The starting design was a helical minibinder of 97 residues that lay against the human protein Hikeshi mainly by its first helix. All structures and outcomes described here were computed; nothing was measured.

Target: MFGCLVAGRLVQTAAQQVAEDKFVFDLPDYESINHVVVFMLGTIPFPEGMGGSVYFSYPDSNGMPVWQLLGFVTNGKPSAIFKISGLKSGEGSQHPFGAMNIVRTPSVAQIGISVELLDSMAQQTPVGNAAVSSVDSFTQFTQKMLDNFYNFASSFAVSQAQMTPSPSEMFIPANVVLKWYENFQRRLAQNPLFW

Starting design: SDRERLILLAKWAAILLRKALRLARLGNTEEAKELIEKAILYLRRIEKLATTPEEEEIVEQAIEAAQEALQLLEQGKPDEVEEILQEAIELLEELIQ

Here is the predicted structure of the unmutated complex.
Amino acid sequence: MFGCLVAGRLVQTAAQQVAEDKFVFDLPDYESINHVVVFMLGTIPFPEGMGGSVYFSYPDSNGMPVWQLLGFVTNGKPSAIFKISGLKSGEGSQHPFGAMNIVRTPSVAQIGISVELLDSMAQQTPVGNAAVSSVDSFTQFTQKMLDNFYNFASSFAVSQAQMTPSPSEMFIPANVVLKWYENFQRRLAQNPLFW
Amino acid sequence: SDRERLILLAKWAAILLRKALRLARLGNTEEAKELIEKAILYLRRIEKLATTPEEEEIVEQAIEAAQEALQLLEQGKPDEVEEILQEAIELLEELIQ
């Protein structure tokens, strides 16, 4: 369902499901972590009208979890980067995990994902210190790839009047898909981040 | 795999039914019905992926329970849907295992 990535660590893809609609990733040695990427895993997106509220939790001085709302993941924004470096001593947010106190060792924090109705998520306010890069690398790459393909292919469109007597139809020369593919591969090889 | 897709669909269906149960408890009948209808669509997709007689029976019972809950909400009986929705959710949890 979800993945969690920290720079320099292996991707986590096996969240602990703590309720039907709640998922948790453990973050050992969380004090060394500055950013976390949370993303949708798998081929089946959120049901229409639903999304995920993303929380960061760390143990307080008594070993009790303090939960903070980082932001959201949705079908329209299926991955997000959250800054957590400034949150390790902040105050808690209102959250849906309060009845599910999971006691952890002092060096282990958690990322919690709660599947919510979009209308409910619209009423939630992320903590201000979780300055979120709303740039989703994978979604942004995919969207830029689609835009690049559409713009390239449509630049070769010809009207049927130029080729046949039916002027209401548009045509794309058969080799345009191949030209796009070769051009995109070449650009990606020159700069893997050109997108 | 088909098994991984079945499990993921079942997880989404269970989430939809749990949210519908909460909405029904709050008196939000029309919103609850919408979520149950979406869950039935997921259950129909599970039905197409089921490969064992046990899986087929579980998903059939879950569909029947969800349809009965939808009927009770349409009849203005939201208080009677809780046990039926809970049964459907438990069937889906069994399917996920």
């Amino acid at each position: 369902m979800f993945g969690c990535l920290v720079a320099g660590r292996l991707v986590q893809t096996a969240a602990q499901q703590v309720a039907e609609d709640k998922f948790v990733f453990d973050l050992p040695d969380y004090e060394s972590i500055n950013h976390v990427v949370v993303f949708m895993l798998g081929t089946i997106p959120f049901p229409e009208g639903m999304g995920g509220s993303v929380y960061f939790s760390y143990p307080d001085s008594n070993g009790m979890p303090v939960w903070q709302l980082l932001g959201f993941v949705t079908n329209g924004k299926p991955s997000a980067i959250f800054k957590i470096s400034g949150l390790k001593s902040g105050e808690g947010s209102q959250h849906p995990f309060g009845a599910m106190n999971i006691v952890r060792t002092p060096s282990v924090a958690q990322i919690g994902i709660s599947v919510e109705l979009l209308d409910s998520m619209a009423q939630q306010t992320p903590v201000g210190n979780a300055a979120v890069s709303s740039v989703d690398s994978f979604t942004q790459f995919t969207q830029k790839m689609l835009d690049n393909f559409y713009n390239f292919a449509s630049s070769f469109a010809v009207s049927q009047a130029q080729m046949t007597p039916s002027p209401s139809e548009m045509f794309i020369p058969a080799n345009v898909v191949l030209k796009w593919y070769e051009n995109f591969q070449r650009r990606l090889a020159q700069n893997p981040l050109f997108w | 795999s088909d098994r991984e897709r079945l499990i993921l669909l079942a997880k989404w269906a269970a989430i939809l039914l749990r949210k519908a149960l909460r909405l029904a408890r709050l008196g939000n009948t029309e919103e609850a019905k919408e979520l149950i209808e979406k869950a039935i669509l997921y259950l129909r997709r599970i039905e197409k992926l089921a490969t064992t007689p046990e899986e087929e029976e579980i998903v059939e019972q879950a569909i029947e329970a969800a349809q009965e809950a939808l009927q009770l909400l349409e009849q203005g009986k939201p208080d009677e849907v809780e046990e039926i929705l809970q049964e459907a959710i438990e069937l889906l949890e069994e399917l996920i295992q």

The binder's Trp12 sat among the target's Met1, Met40, Val115 and loop residues Ile44 to Pro47, hydrogen-bonding to that loop's backbone. Binder residues Leu8, Leu9, Ile15 and Leu16 extended this nonpolar contact, while Arg18 and Lys19 met an acidic rim formed by the target's Glu20, Asp21 and Glu116. This was the initial working design, against which edits were judged.

The first design combined L26Q in helix 1 with L41K and R45I in helix 2, replacing residues that had no lasting contact with Hikeshi. It scored below the start and could not be placed reliably on the target. Contacts did not explain this, though the edits may have unsettled the binder's fold.

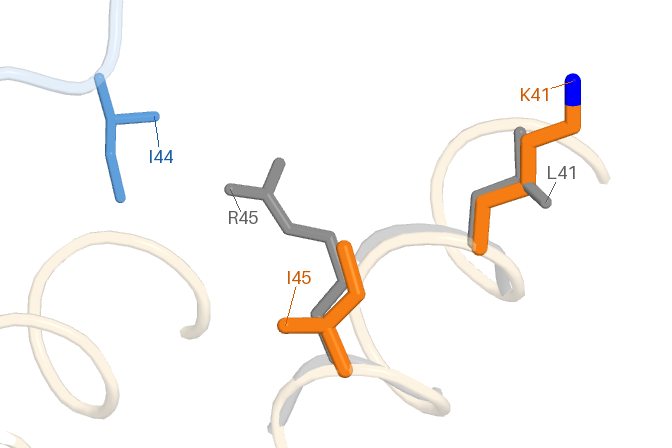
R45I and L41K are shown with the target's Ile44, with old side chains in gray, new ones in orange and target residues in blue. Each close-up shows one of several predicted models, with close polar atoms joined by dashes; the text goes by what most predictions agree on, which may be fewer bonds.

The next design paired L26Q with K19F. The binder's Lys19 had formed salt bridges to the target's Asp21 and Glu116, touched Met50 and hydrogen-bonded to the Val115 backbone. The pair was predicted to bind far more tightly, and both edits entered the working design. Phe19 rested against Hikeshi's Asp21, Met50, Glu116 and Leu117, while Gln26 stayed outside the interface. A ring covering nonpolar surface may have repaid the lost polar bonds, although neither edit was tested alone.

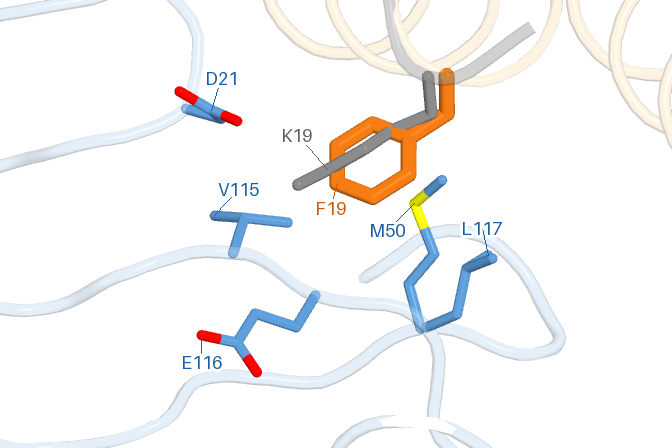
K19F is shown with the target's Asp21, Met50, Val115, Glu116 and Leu117.

F19M then replaced that broadly engaged ring with a flexible chain. The design underperformed in silico and was dropped. Met19 retained only the target's Leu117, and the binder's Ile15 lost the target's Met50, suggesting that this site favored a wide, flat side chain over hydrophobicity alone.

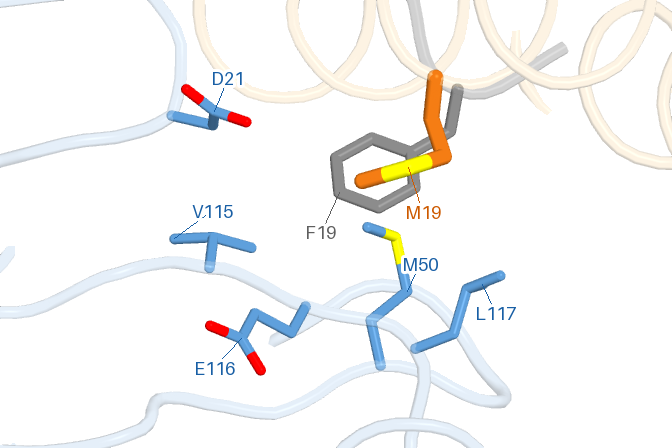
F19M is shown beside target residues Asp21, Met50, Glu116 and Leu117.

I15M came with F19K, which restored the lysine. The binder's Ile15 had touched Hikeshi's Glu20, Asp21, Met50 and Val115, adjoining the patch under the ring. Predicted binding was much weaker, and neither edit was kept. No dependable placement emerged; changing two neighboring turns of the helix perhaps spoiled their shared fit.

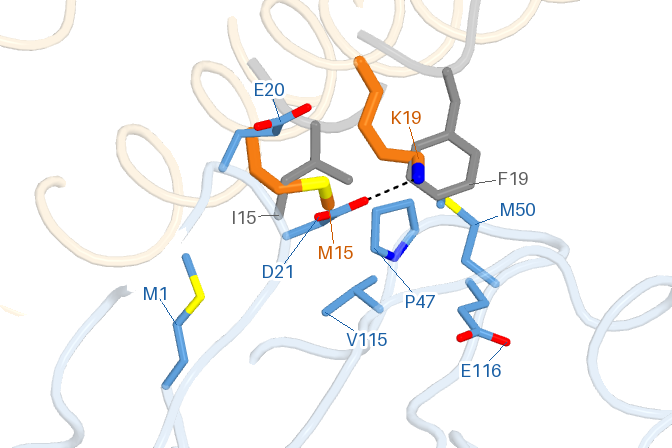
I15M and F19K appear with target residues including Glu20, Asp21, Met50 and Val115.

Another design joined F19K to E31K and E34R, removing the ring and two helix 2 glutamates that had no regular target partner. It scored below the working design. Lys19 recovered its original bonds, Lys31 paired with the target's Asp119, and Arg34 remained unengaged. The added salt bridges apparently did not make up for the ring.

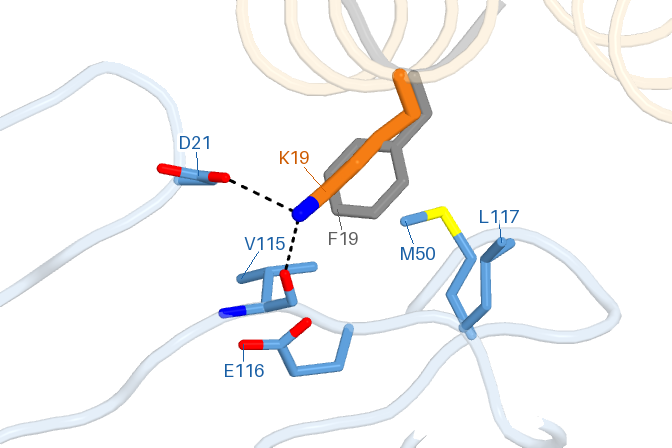
F19K is drawn with the target's Asp21, Met50, Val115, Glu116 and Leu117.

F19K was next combined with L8T, at a leucine that had lain against the target's Met1 and Ile44. The edits were expected to reduce affinity slightly and were set aside. The smaller, polar Thr8 kept only Ile44, and Lys19 bridged to the target's Asp21 but not Glu116. The binder's Trp12 lost its hold on Ile44 while its Arg5 gained one, which may have softened the loss.

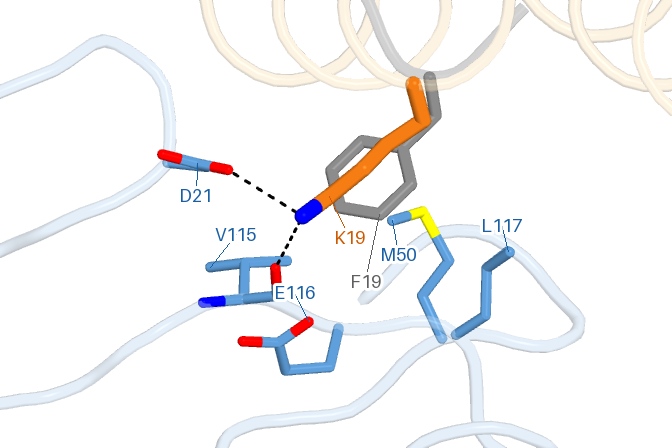
F19K appears among target residues Asp21, Met50, Val115, Glu116 and Leu117.

L8F, again with F19K, enlarged the same leucine beside Hikeshi's Met1 and Ile44. This design scored far below the working design, and its position on the target was uncertain. Since the threonine version also carried Lys19 and lost little, phenylalanine was probably too bulky for position 8.

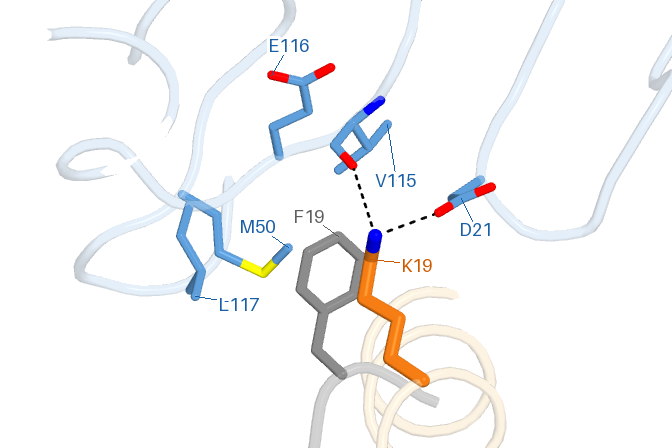
F19K is shown against Hikeshi's Asp21, Met50, Val115, Glu116 and Leu117.

L23F and E93K followed. The binder's Leu23 had only grazed the target's Leu117, and its Glu93, on helix 4, had sat near the like-charged Glu20 of the target. The result outperformed the working design in silico and replaced it. Phe23 settled against Leu117, Lys93 formed a salt bridge with Glu20, and the binder's Ile89 also reached Glu20. Fuller packing and the exchange of repulsion for attraction could each have contributed.

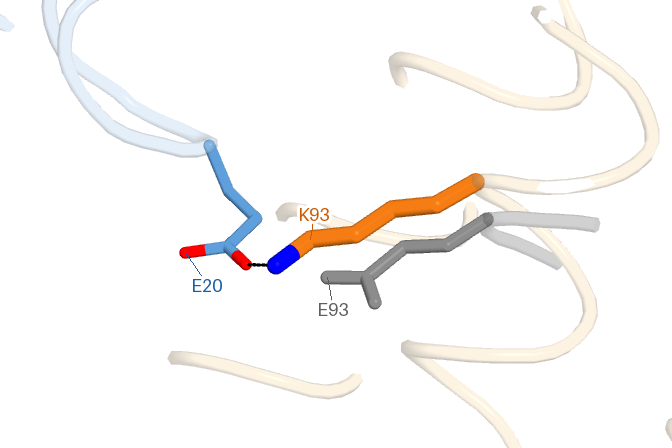
E93K is shown with the target's Glu20.

The next design carried L8I, F19K and I96Y. Leu8 had touched Hikeshi's Met1 and Ile44, Phe19 had covered the patch around its Met50, and Ile96 on helix 4 had no stable partner. Predicted affinity was about unchanged, so the working design stood. Ile8 kept the leucine's contacts, Lys19 regained its polar bonds, and Tyr96 brushed the target's Gln17 and Glu20. The binder's Trp12 and Leu16 lost some contacts, but Arg5 reached the target's Ile44 and Lys11 its Gln17. Such gains may have offset the missing ring.

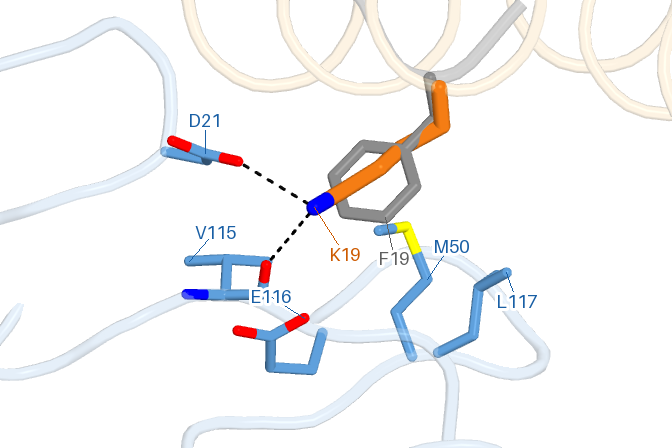
F19K is seen with the target's Asp21, Met50, Val115, Glu116 and Leu117.

E31R and E90R reversed two charges, on helices 2 and 4, that had made no persistent target contact. The design scored about level with the working design and was not adopted. Arg31 formed a salt bridge with Hikeshi's Asp119, while Arg90 found no partner. Elsewhere the binder gained a bond to the target's Gln17 but lost some packing at its Met1 and Glu20, so the changes may have cancelled.

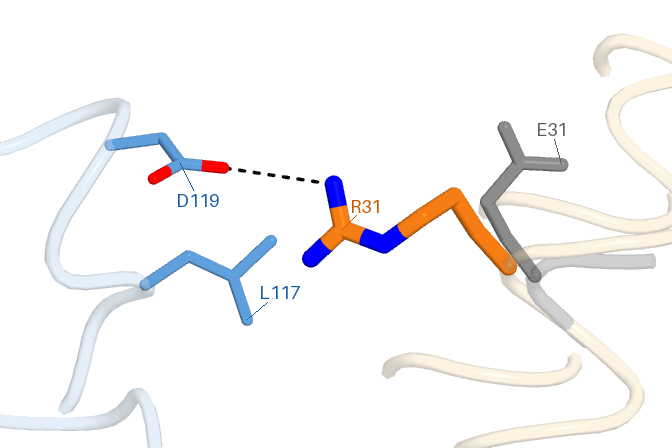
E31R is shown with the target's Leu117 and Asp119.

F19K with F23M removed both binder rings that lay on the target's Leu117. This design was predicted to bind more weakly and was discarded. Lys19 made its familiar polar bonds, but Met23 scarcely reached Leu117, which probably left that nonpolar side chain poorly covered.

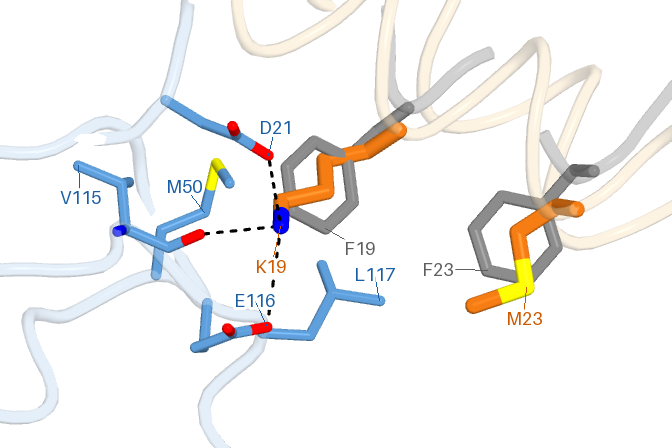
F19K and F23M appear with target residues including Asp21, Met50 and Leu117.

L9W alone enlarged a helix 1 leucine that had rested on the target's Ile44. The edit was expected to reduce affinity, and leucine stayed. Trp9 still touched Ile44, but the binder's Trp12 lost the target's Met40 and its hydrogen bonds to the loop backbone. The new indole seemed to displace its neighbor, at a cost that fresh bonds to Hikeshi's Thr43 and Gln17 did not repay.

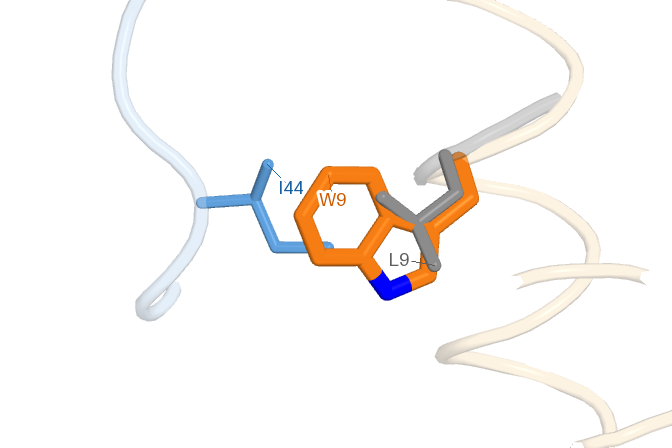
L9W is shown with the target's Ile44.

F19K was then paired with K93E, removing the ring beside the target's Met50 and the lysine bridged to its Glu20. The design underperformed by a wide margin in silico. Glu93 again faced a like charge, Lys19 bridged only to Hikeshi's Asp21, and the binder's Ile15 lost Met50. Renewed repulsion probably compounded the poorer packing.

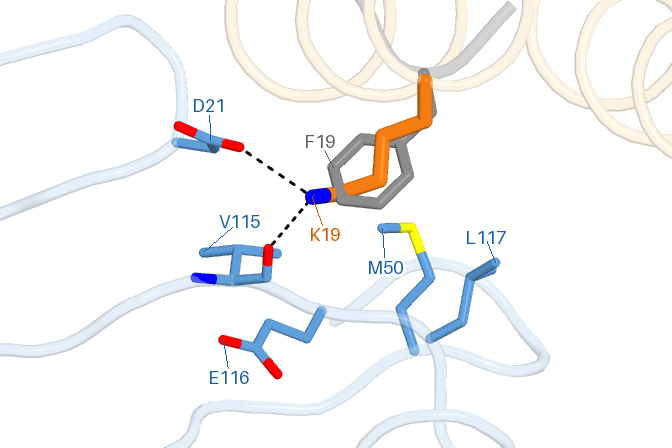
F19K is drawn beside target residues Asp21, Met50, Val115, Glu116 and Leu117.

L8I and E31R were tried together, changing the leucine on the target's Met1 and Ile44 and an unengaged helix 2 glutamate. The design scored slightly above the working design and succeeded it. Ile8 held both partners, while Arg31 only skimmed Hikeshi's Leu117 and Asp119. The binder's Arg5 gained contact with Ile44 as Trp12 lost it, and Lys11 hydrogen-bonded to the target's Gln17. These shifts did not clearly explain the small gain.

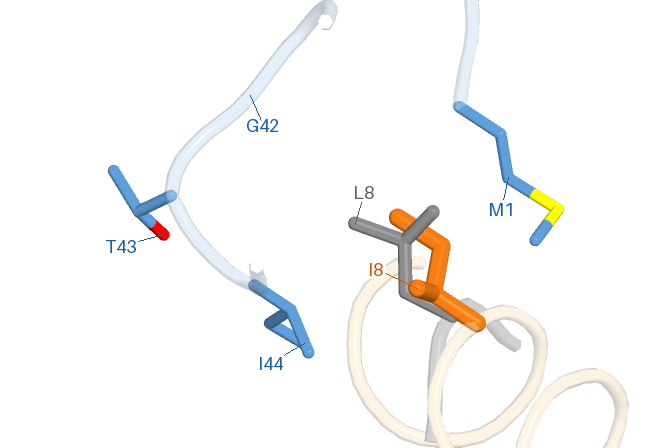
L8I is shown with the target's Met1, Gly42, Thr43 and Ile44.

That design was the best overall. It carried L8I, K19F, L23F, L26Q, E31R and E93K, had a confidently modelled interface, and was predicted to bind far more tightly than the start.

Final design: SDRERLIILAKWAAILLRFALRFARQGNTERAKELIEKAILYLRRIEKLATTPEEEEIVEQAIEAAQEALQLLEQGKPDEVEEILQEAIELLKELIQ

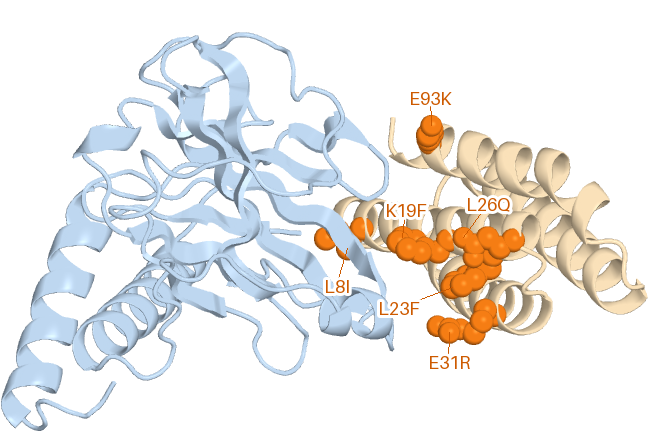
The final complex shows Hikeshi in pale blue and the binder in pale orange, with side chains that differ from the start as orange spheres.

The predictions favored a nonpolar face on the binder's first helix, with Trp12 seated against the target's loop, Ile15 and Leu16 alongside, and medium-sized aliphatic residues at positions 8 and 9. The best designs had phenylalanines at 19 and 23, together covering Hikeshi's Met50 and Leu117. Around that face, the binder's positive Arg18 and Lys93 met the target's Glu20, and its Arg22 met the target's Asp21. The predictions argued against large aromatic residues at 8 or 9, an acid at 93, and methionine at 19. Lysine at 19 broke even in only one combination, and designs with an outlying salt bridge to the target's Asp119 showed no net predicted gain.